User: A threonine on a loop of the target, an RloB family protein from Longimicrobium, touches both helices of the starting minibinder.

Target sequence: MARRDARRDSGRALQRRGPTRDPLPYILVVCEGKVTEPQYINGFKIAHGVTTVRLDIHSSSGNPLGLVERAIELRDESVRDARRADDENLAYDQAWCVVDVDEHPRLDEARALAARSRIELAVSNPCFELWLLLHFADQTGHLSCSAAVTALRRHLSGYDKHLRFGDLANGYEDAVRRARALDKNQEKHGAAGGNPSTGVHGLMECIRQNGQSARLER

Starting binder: SEELKKKLKELKEQLEQVEKDYKALKAEFKERIKRVKALAGDSDDDDDDDDPEEQLEKIKAKLKGLKHMAELLEDLLEQIEFAKEEIERVERKL

Predicted structure:
Amino acid sequence: MARRDARRDSGRALQRRGPTRDPLPYILVVCEGKVTEPQYINGFKIAHGVTTVRLDIHSSSGNPLGLVERAIELRDESVRDARRADDENLAYDQAWCVVDVDEHPRLDEARALAARSRIELAVSNPCFELWLLLHFADQTGHLSCSAAVTALRRHLSGYDKHLRFGDLANGYEDAVRRARALDKNQEKHGAAGGNPSTGVHGLMECIRQNGQSARLER
Amino acid sequence: SEELKKKLKELKEQLEQVEKDYKALKAEFKERIKRVKALAGDSDDDDDDDDPEEQLEKIKAKLKGLKHMAELLEDLLEQIEFAKEEIERVERKL
């Protein structure tokens, strides 16, 4: 009699029948910055009550290609961990990289790797501070990252990479609208991803919408 | 105003739901701790021919699951505090 097979499967296969019927969405985010991007994303999650999405936020120094490689590594490890623990909640459902354009020669390599590896990119041209600025104002003309920071400081006095999402919250819907308008304008001129543009609205709306969908299903 | 009263009702419902989620997840967290302890402390079953490195990696993966649940509990506590603060702010305006 194969008692070993029955013992091996019995309790562990049933453990996942806890308080939720479906796993909560699990999203990996790998950022270039250690401070600004994580503070924004965590503040957004708390302020919008997104309790039904799990976020794992990592910071990694390096170029955009390195961030995509890191995201792939983390996602693959999460799949192995899910198998080892027999717990599908350990595997990421999506993986995103948040990157700035620094005229880096390897951004095209990062885009190509992300596309074939199903890693999503939130690219800000020139930098993440453009996305923050759009919470307060339109920006349609080309600008440097230092100019974006200067413009942002007119609205966030003393901005030094640290932020509180509460200072930005009233402008979020405007930021999404303005970022989409920038994307549409760049595409119309055959310059997708040109300066200025930012894809951060895609990440943030993904987090918000996944949170809403998961809560309603519960 | 009626707008503030509606917001207050929504915040209280949100707080109640997050508190339920916290209690449920905490109970599951405690049960998983017990199961991981049993796995690690184990009476070796007749199944001693398992690869020790494979068994260690399984325990490590289960510990990562516990860490993840602890992080979710921390997130839920932060959301409880946020909801309580917002309720107080709205109640002062009424």
């Amino acid at each position: 009699m194969a008692r070993r097979d029955a013992r091996r499967d019995s309790g562990r296969a049933l453990q996942r029948r806890g308080p939720t019927r479906d796993p909560l969405p699990y999203i990996l985010v790998v950022c270039e910055g250690k401070v600004t991007e994580p503070q924004y994303i965590n503040g957004f999650k708390i302020a919008h009550g997104v309790t039904t999405v799990r976020l794992d936020i990592h910071s990694s120094s390096g170029n955009p290609l390195g961030l995509v490689e890191r995201a792939i590594e983390l996602r693959d490890e999460s799949v192995r961990d899910a198998r080892r623990a027999d717990d599908e909640n350990l595997a990421y459902d999506q993986a995103w990289c948040v990157v700035d354009v620094d005229e880096h020669p390897r951004l095209d390599e990062a885009r190509a790797l992300a596309a074939r590896s199903r890693i999503e990119l939130a690219v800000s041209n020139p930098c993440f501070e453009l996305w923050l600025l759009l919470h307060f104002a339109d920006q349609t003309g080309h600008l440097s990252c230092s100019a974006a920071v200067t413009a942002l400081r007119r609205h966030l006095s003393g901005y030094d990479k640290h932020l509180r999402f509460g200072d930005l919250a009233n402008g979020y819907e405007d930021a999404v609208r303005r970022a989409r308008a920038l994307d549409k304008n760049q595409e119309k001129h055959g310059a997708a991803g040109g300066n200025p543009s930012t894809g951060v609205h895609g990440l943030m709306e993904c987090i918000r919408q996944n949170g809403q969908s998961a809560r309603l299903e519960r | 105003s009626e707008e503030l009263k509606k917001k207050l009702k929504e915040l209280k419902e949100q707080l109640e739901q997050v508190e339920k989620d916290y209690k449920a997840l905490k109970a599951e967290f405690k049960e998983r701790i017990k199961r991981v302890k049993a796995l690690a402390g184990d009476s070796d079953d007749d199944d001693d021919d398992d690869d020790p490195e494979e068994q260690l990696e399984k325990i490590k993966a289960k510990l990562k699951g516990l860490k993840h649940m602890a992080e979710l509990l921390e997130d839920l506590l932060e959301q409880i505090e946020f909801a309580k603060e917002e309720i107080e702010r709205v109640e002062r305006k009424l």

How should I read the results for its variants?

Expert: Every structure and binding outcome here is a prediction, with no measurement behind it. That threonine is Thr51. Mutations are always in the binder, and each variant is compared with the parent sequence, the best design so far.

User: Binder Ala61, in the second helix, rests against target Asp81, Arg84 and Ala85. Does tyrosine in its place cost any binding?

Expert: Yes, predicted binding drops, and no reliable pose emerges. The ring is probably too bulky to fit against that target helix.

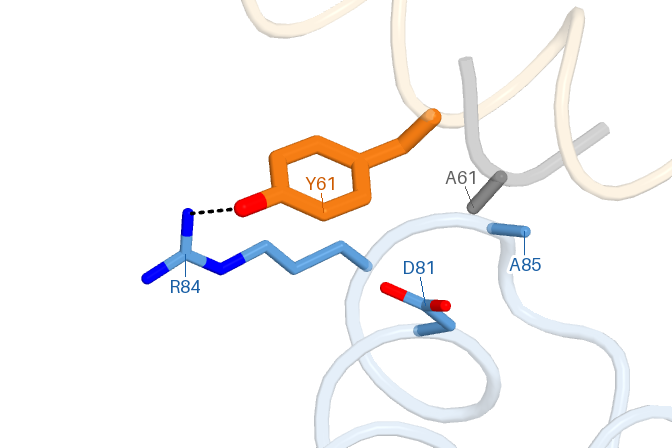
Tyrosine in place of Ala61 by Asp81, Arg84 and Ala85, with the old side chain gray, the new one orange and target residues blue. In every panel, a dashed line is a polar contact in that particular model; the text follows the consensus of the predictions, so the two can differ.

User: Lys58 lies near the target's Arg12, another positive charge. Should glutamate in its place be avoided?

Expert: Not necessarily; it is predicted to be neutral. The binder shifts and Glu58 only grazes target Arg84, so the reversed charge seems to find no firm partner. The parent stays.

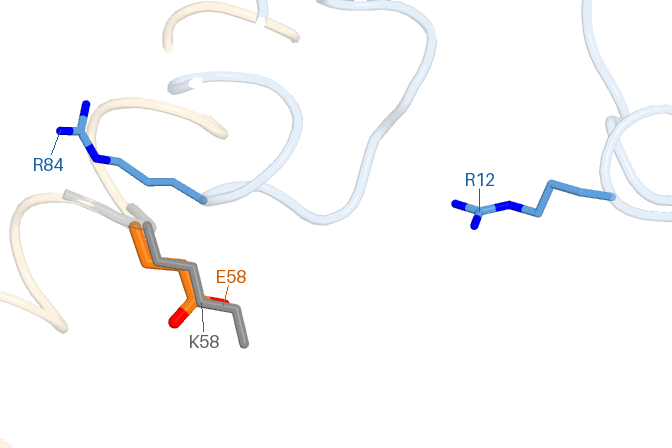
Glutamate in place of Lys58, with target Arg12 and Arg84.

User: Leu72 leans on target Arg54, and Phe82 on Ile46 and Ala47. How would isoleucine in place of Leu72 fare alongside glutamine in place of Phe82?

Expert: Likely worse than the parent, with no dependable pose. Losing the ring's nonpolar packing may hurt, though either mutation could be responsible.

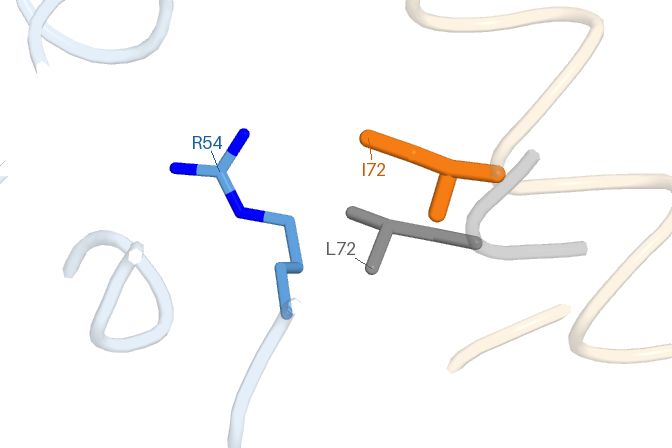
Isoleucine in place of Leu72, with target Arg54.

User: Asp45 has no lasting contact, while Lys62 hydrogen-bonds to the backbone of target Ala85. Do threonine in place of Asp45 and proline in place of Lys62 cost anything?

Expert: Yes, modelled binding falls and the placement is uncertain. Proline cannot supply that bond and distorts helices, making it the likelier culprit.

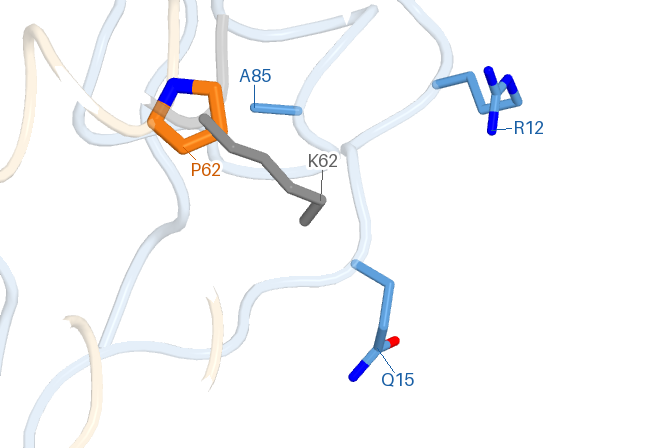
Proline in place of Lys62, with target Arg12, Gln15 and Ala85.

User: Leu76 touches target Thr51. Should glutamine in its place be avoided when paired with tyrosine in place of Ala61, beside Asp81, Arg84 and Ala85?

Expert: Yes, predicted binding weakens, without a trustworthy pose. The tyrosine does that alone, so this says little about glutamine.

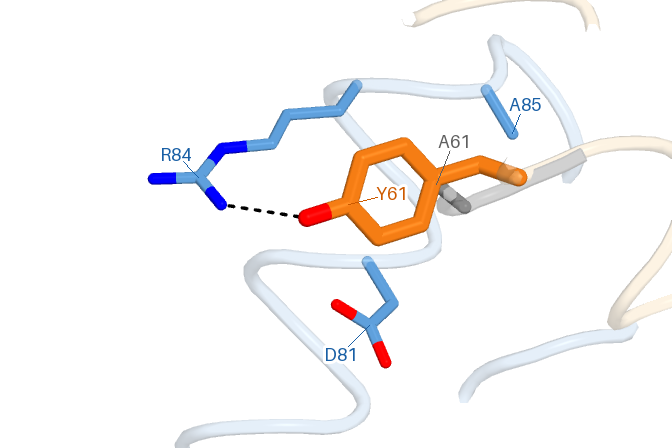
Tyrosine in place of Ala61, with target Asp81, Arg84 and Ala85.

User: How would arginine in place of Ala61, at that same patch, fare with phenylalanine in place of Asp49, a loop residue without a steady partner?

Expert: Likely worse, and the model cannot place the binder reliably. Crowding at position 61 again fits, although the phenylalanine may contribute.

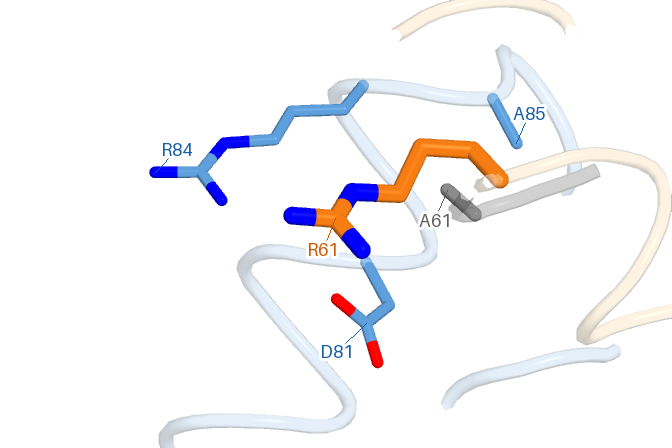
Arginine in place of Ala61, with target Asp81, Arg84 and Ala85.

User: Lys64 forms salt bridges with target Glu77 and Asp81. Does arginine in its place cost binding, together with alanine in place of Leu72, which meets Arg54?

Expert: Yes, computed binding declines, leaving no clear pose. Arginine keeps the charge but changes its geometry, while alanine removes packing; either could matter.

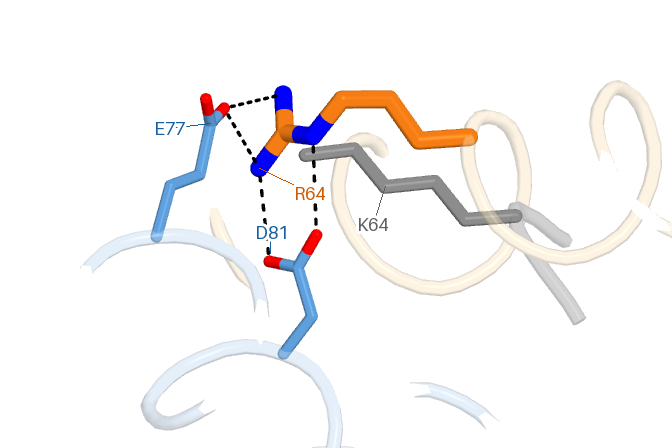
Arginine in place of Lys64, with target Glu77 and Asp81.

User: His68 lies against target Tyr26, and Gln79 against Thr51. Should tryptophan in place of His68 with tyrosine in place of Gln79 be avoided?

Expert: Not necessarily; predicted binding holds. Trp68 meets target Tyr26 and Arg54, and Tyr79 meets Gly49 and Thr51. There seems to be room for rings, but no net benefit, so the parent stays.

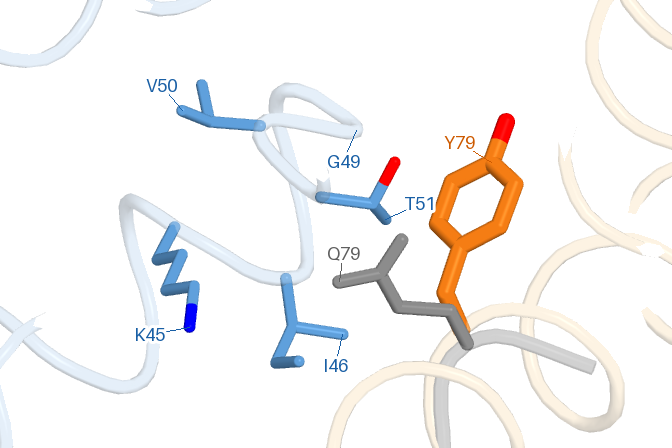
Tyrosine in place of Gln79, with target Ile46, Gly49 and Thr51.

User: Arg35, in the first helix, touches target Gln15. How would lysine in its place fare?

Expert: Likely on par with the parent, which stays. Lys35 has no steady partner, suggesting that the contact matters little.

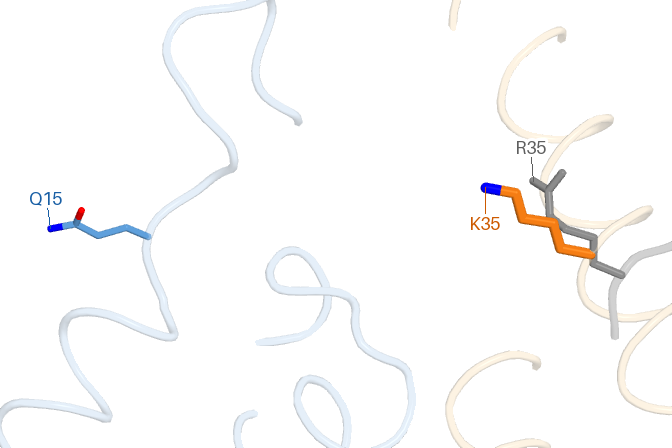
Lysine in place of Arg35, with target Gln15.

User: Glu54 has no stable contact, and His68 rests on target Tyr26. Do aspartate in place of Glu54 and lysine in place of His68 cost anything?

Expert: No, they gain predicted binding, and this variant becomes the parent. Lys68 keeps the Tyr26 contact and forms a salt bridge with Asp56 on a target strand, though binder Asp21 loses its bridge to Arg218. Asp54 still has no partner, so lysine is the likelier contributor, but neither mutation is tested alone.

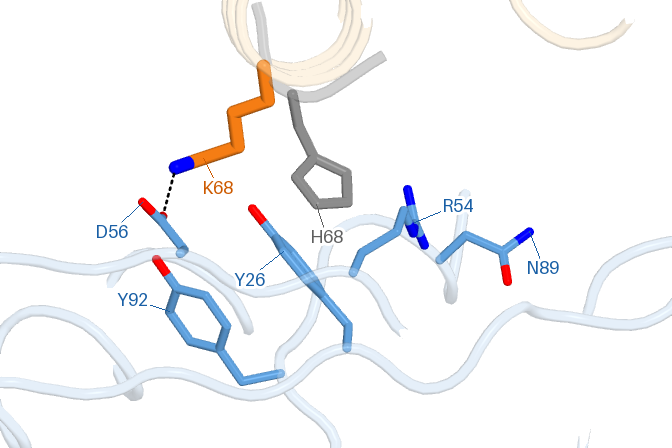
Lysine in place of His68, with target Tyr26, Arg54 and Asp56.

User: Gln14 brushes target Ile46, Ala47 and Gly49, while Ala38 has no regular contact. Should lysine in place of Gln14 with glycine in place of Ala38 be avoided?

Expert: Yes, predicted binding drops and no convincing pose remains. A charge may suit that nonpolar patch poorly, or glycine may loosen the first helix.

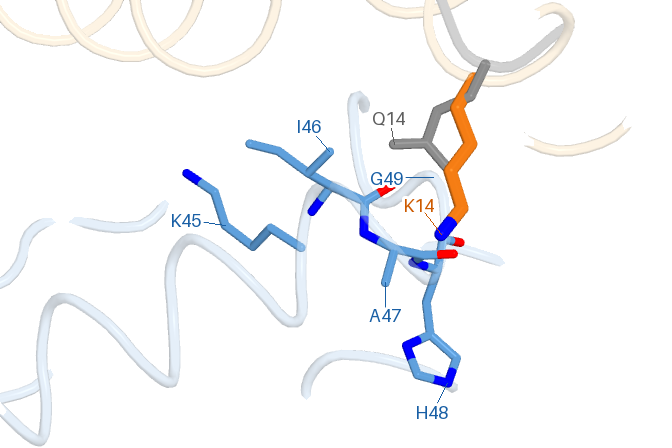
Lysine in place of Gln14 near target Ile46, Ala47 and Gly49, with the variant laid onto the parent's pose.

User: Leu72 still meets target Arg54, but Leu76 has no steady contact in this parent. How would histidine in place of Leu72 and isoleucine in place of Leu76 fare?

Expert: Likely far better, and both carry forward. His72 stays against Arg54 and hydrogen-bonds to the backbone of Thr51, while Ile76 packs against that threonine. The binder shifts: its Gln14 bonds to the backbone of target Ala47, and its Asp21 pairs with Arg215 and Arg218, although Lys64 no longer packs against Asp81. Combining a hydrogen bond with nonpolar packing plausibly anchors the loop, but the credit cannot be divided.

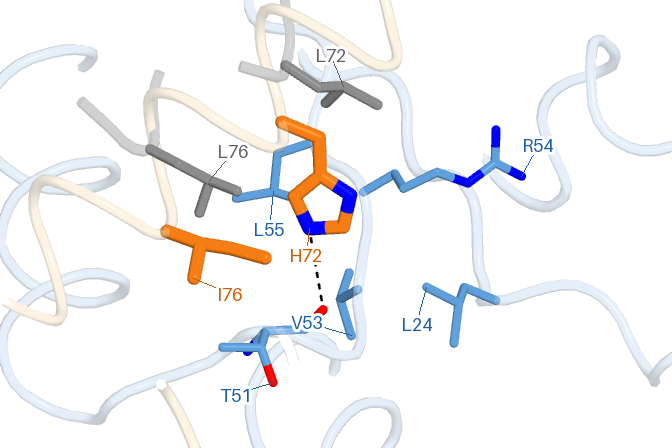
Histidine in place of Leu72 and isoleucine in place of Leu76, with target Thr51, Val53 and Arg54.

User: Glu57 grazes target Arg84, and Lys68 pairs with Asp56. Do lysine in place of Glu57 and leucine in place of Lys68 cost binding?

Expert: No, modelled binding holds, and the parent stays. Leu68 rests on target Tyr26, and Lys57 sits near the like-charged Arg84. As the pose moves, binder Lys58 leaves Arg84 and Lys64 loses its bridge to Glu77. The contacts don't explain the unchanged result, but the Asp56 bridge appears dispensable here.

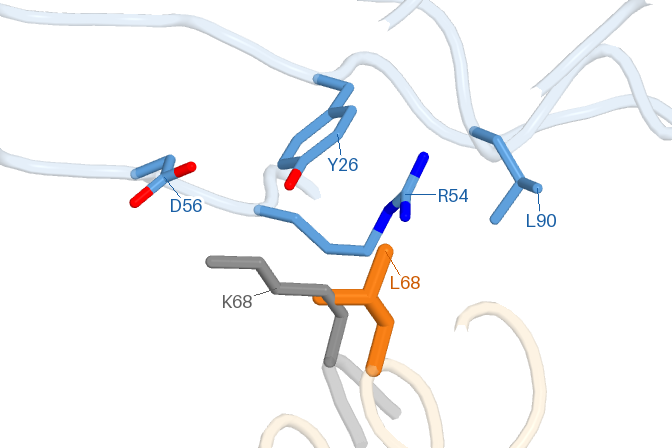
Leucine in place of Lys68, with target Tyr26, Arg54 and Asp56.

User: Gln79 now touches target Ile46 and Gly49 and hydrogen-bonds to the backbone of Val50. Should methionine in its place be avoided?

Expert: No, it boosts predicted binding and joins the parent sequence. Met79 lies across target Lys45, Ile46, Gly49, Val50 and Thr51. With a shift in pose, binder His72 gains a hydrogen bond to Lys45 and packing on Thr51, while Asp21 loses Arg218. A flexible nonpolar chain probably fits this surface well enough to outweigh the lost bonds.

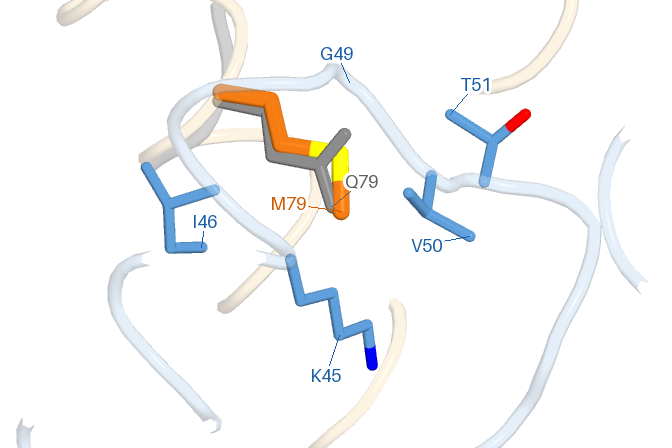
Methionine in place of Gln79, with target Lys45, Ile46, Gly49, Val50 and Thr51.

User: Arg32 forms a salt bridge with target Asp87. How would lysine in its place fare?

Expert: Likely on par, so the parent stays. Lys32 keeps the bridge, and binder Glu28 picks up a contact with target Arg21. Either positive side chain seems to serve.

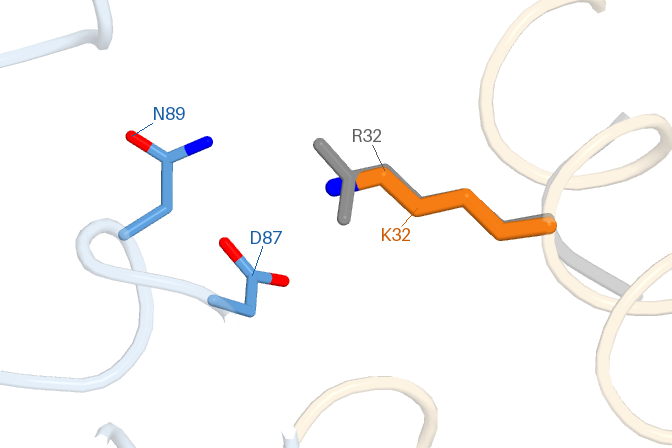
Lysine in place of Arg32, with target Asp87 and Asn89.

User: Which design is best overall?

Expert: The one carrying Asp54, Lys68, His72, Ile76 and Met79. It is predicted to bind far better than the start, with a confidently modelled interface.

Final binder: SEELKKKLKELKEQLEQVEKDYKALKAEFKERIKRVKALAGDSDDDDDDDDPEDQLEKIKAKLKGLKKMAEHLEDILEMIEFAKEEIERVERKL

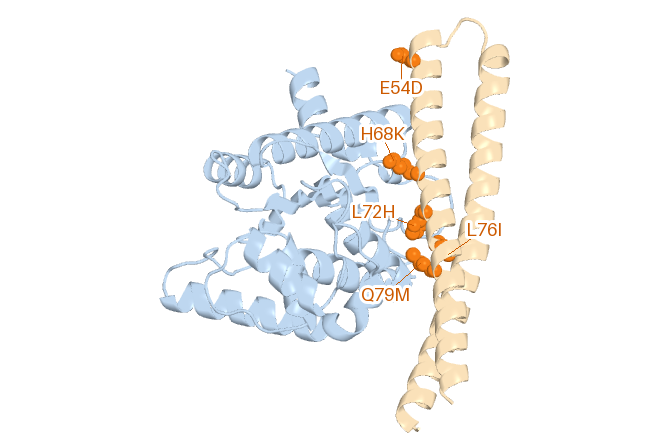
The final complex, with the target pale blue, the binder pale orange and side chains that differ from the start as orange spheres.

User: What does this target want from a binder?

Expert: The predictions favor a close fit around target Thr51: histidine at binder position 72 to bond with its backbone, together with isoleucine at 76, and flexible, nonpolar methionine at 79. Nearby, binder Phe82 covers Ile46 and Ala47, and Gln14 bonds to the Ala47 backbone.

Around that center, the favored design matches charges: binder Lys64 with target Glu77 and Asp81, Asp75 with Lys45, Asp21 with Arg215, and arginine or lysine at 32 with Asp87. Lys68 suits Asp56, though that position tolerates other side chains.

The predictions also favor keeping position 61 small, so avoid bulk there. Proline at 62, glutamine at 82, arginine at 64, lysine at 14, and isoleucine or alanine at 72 all merit caution, although each appears only alongside another mutation.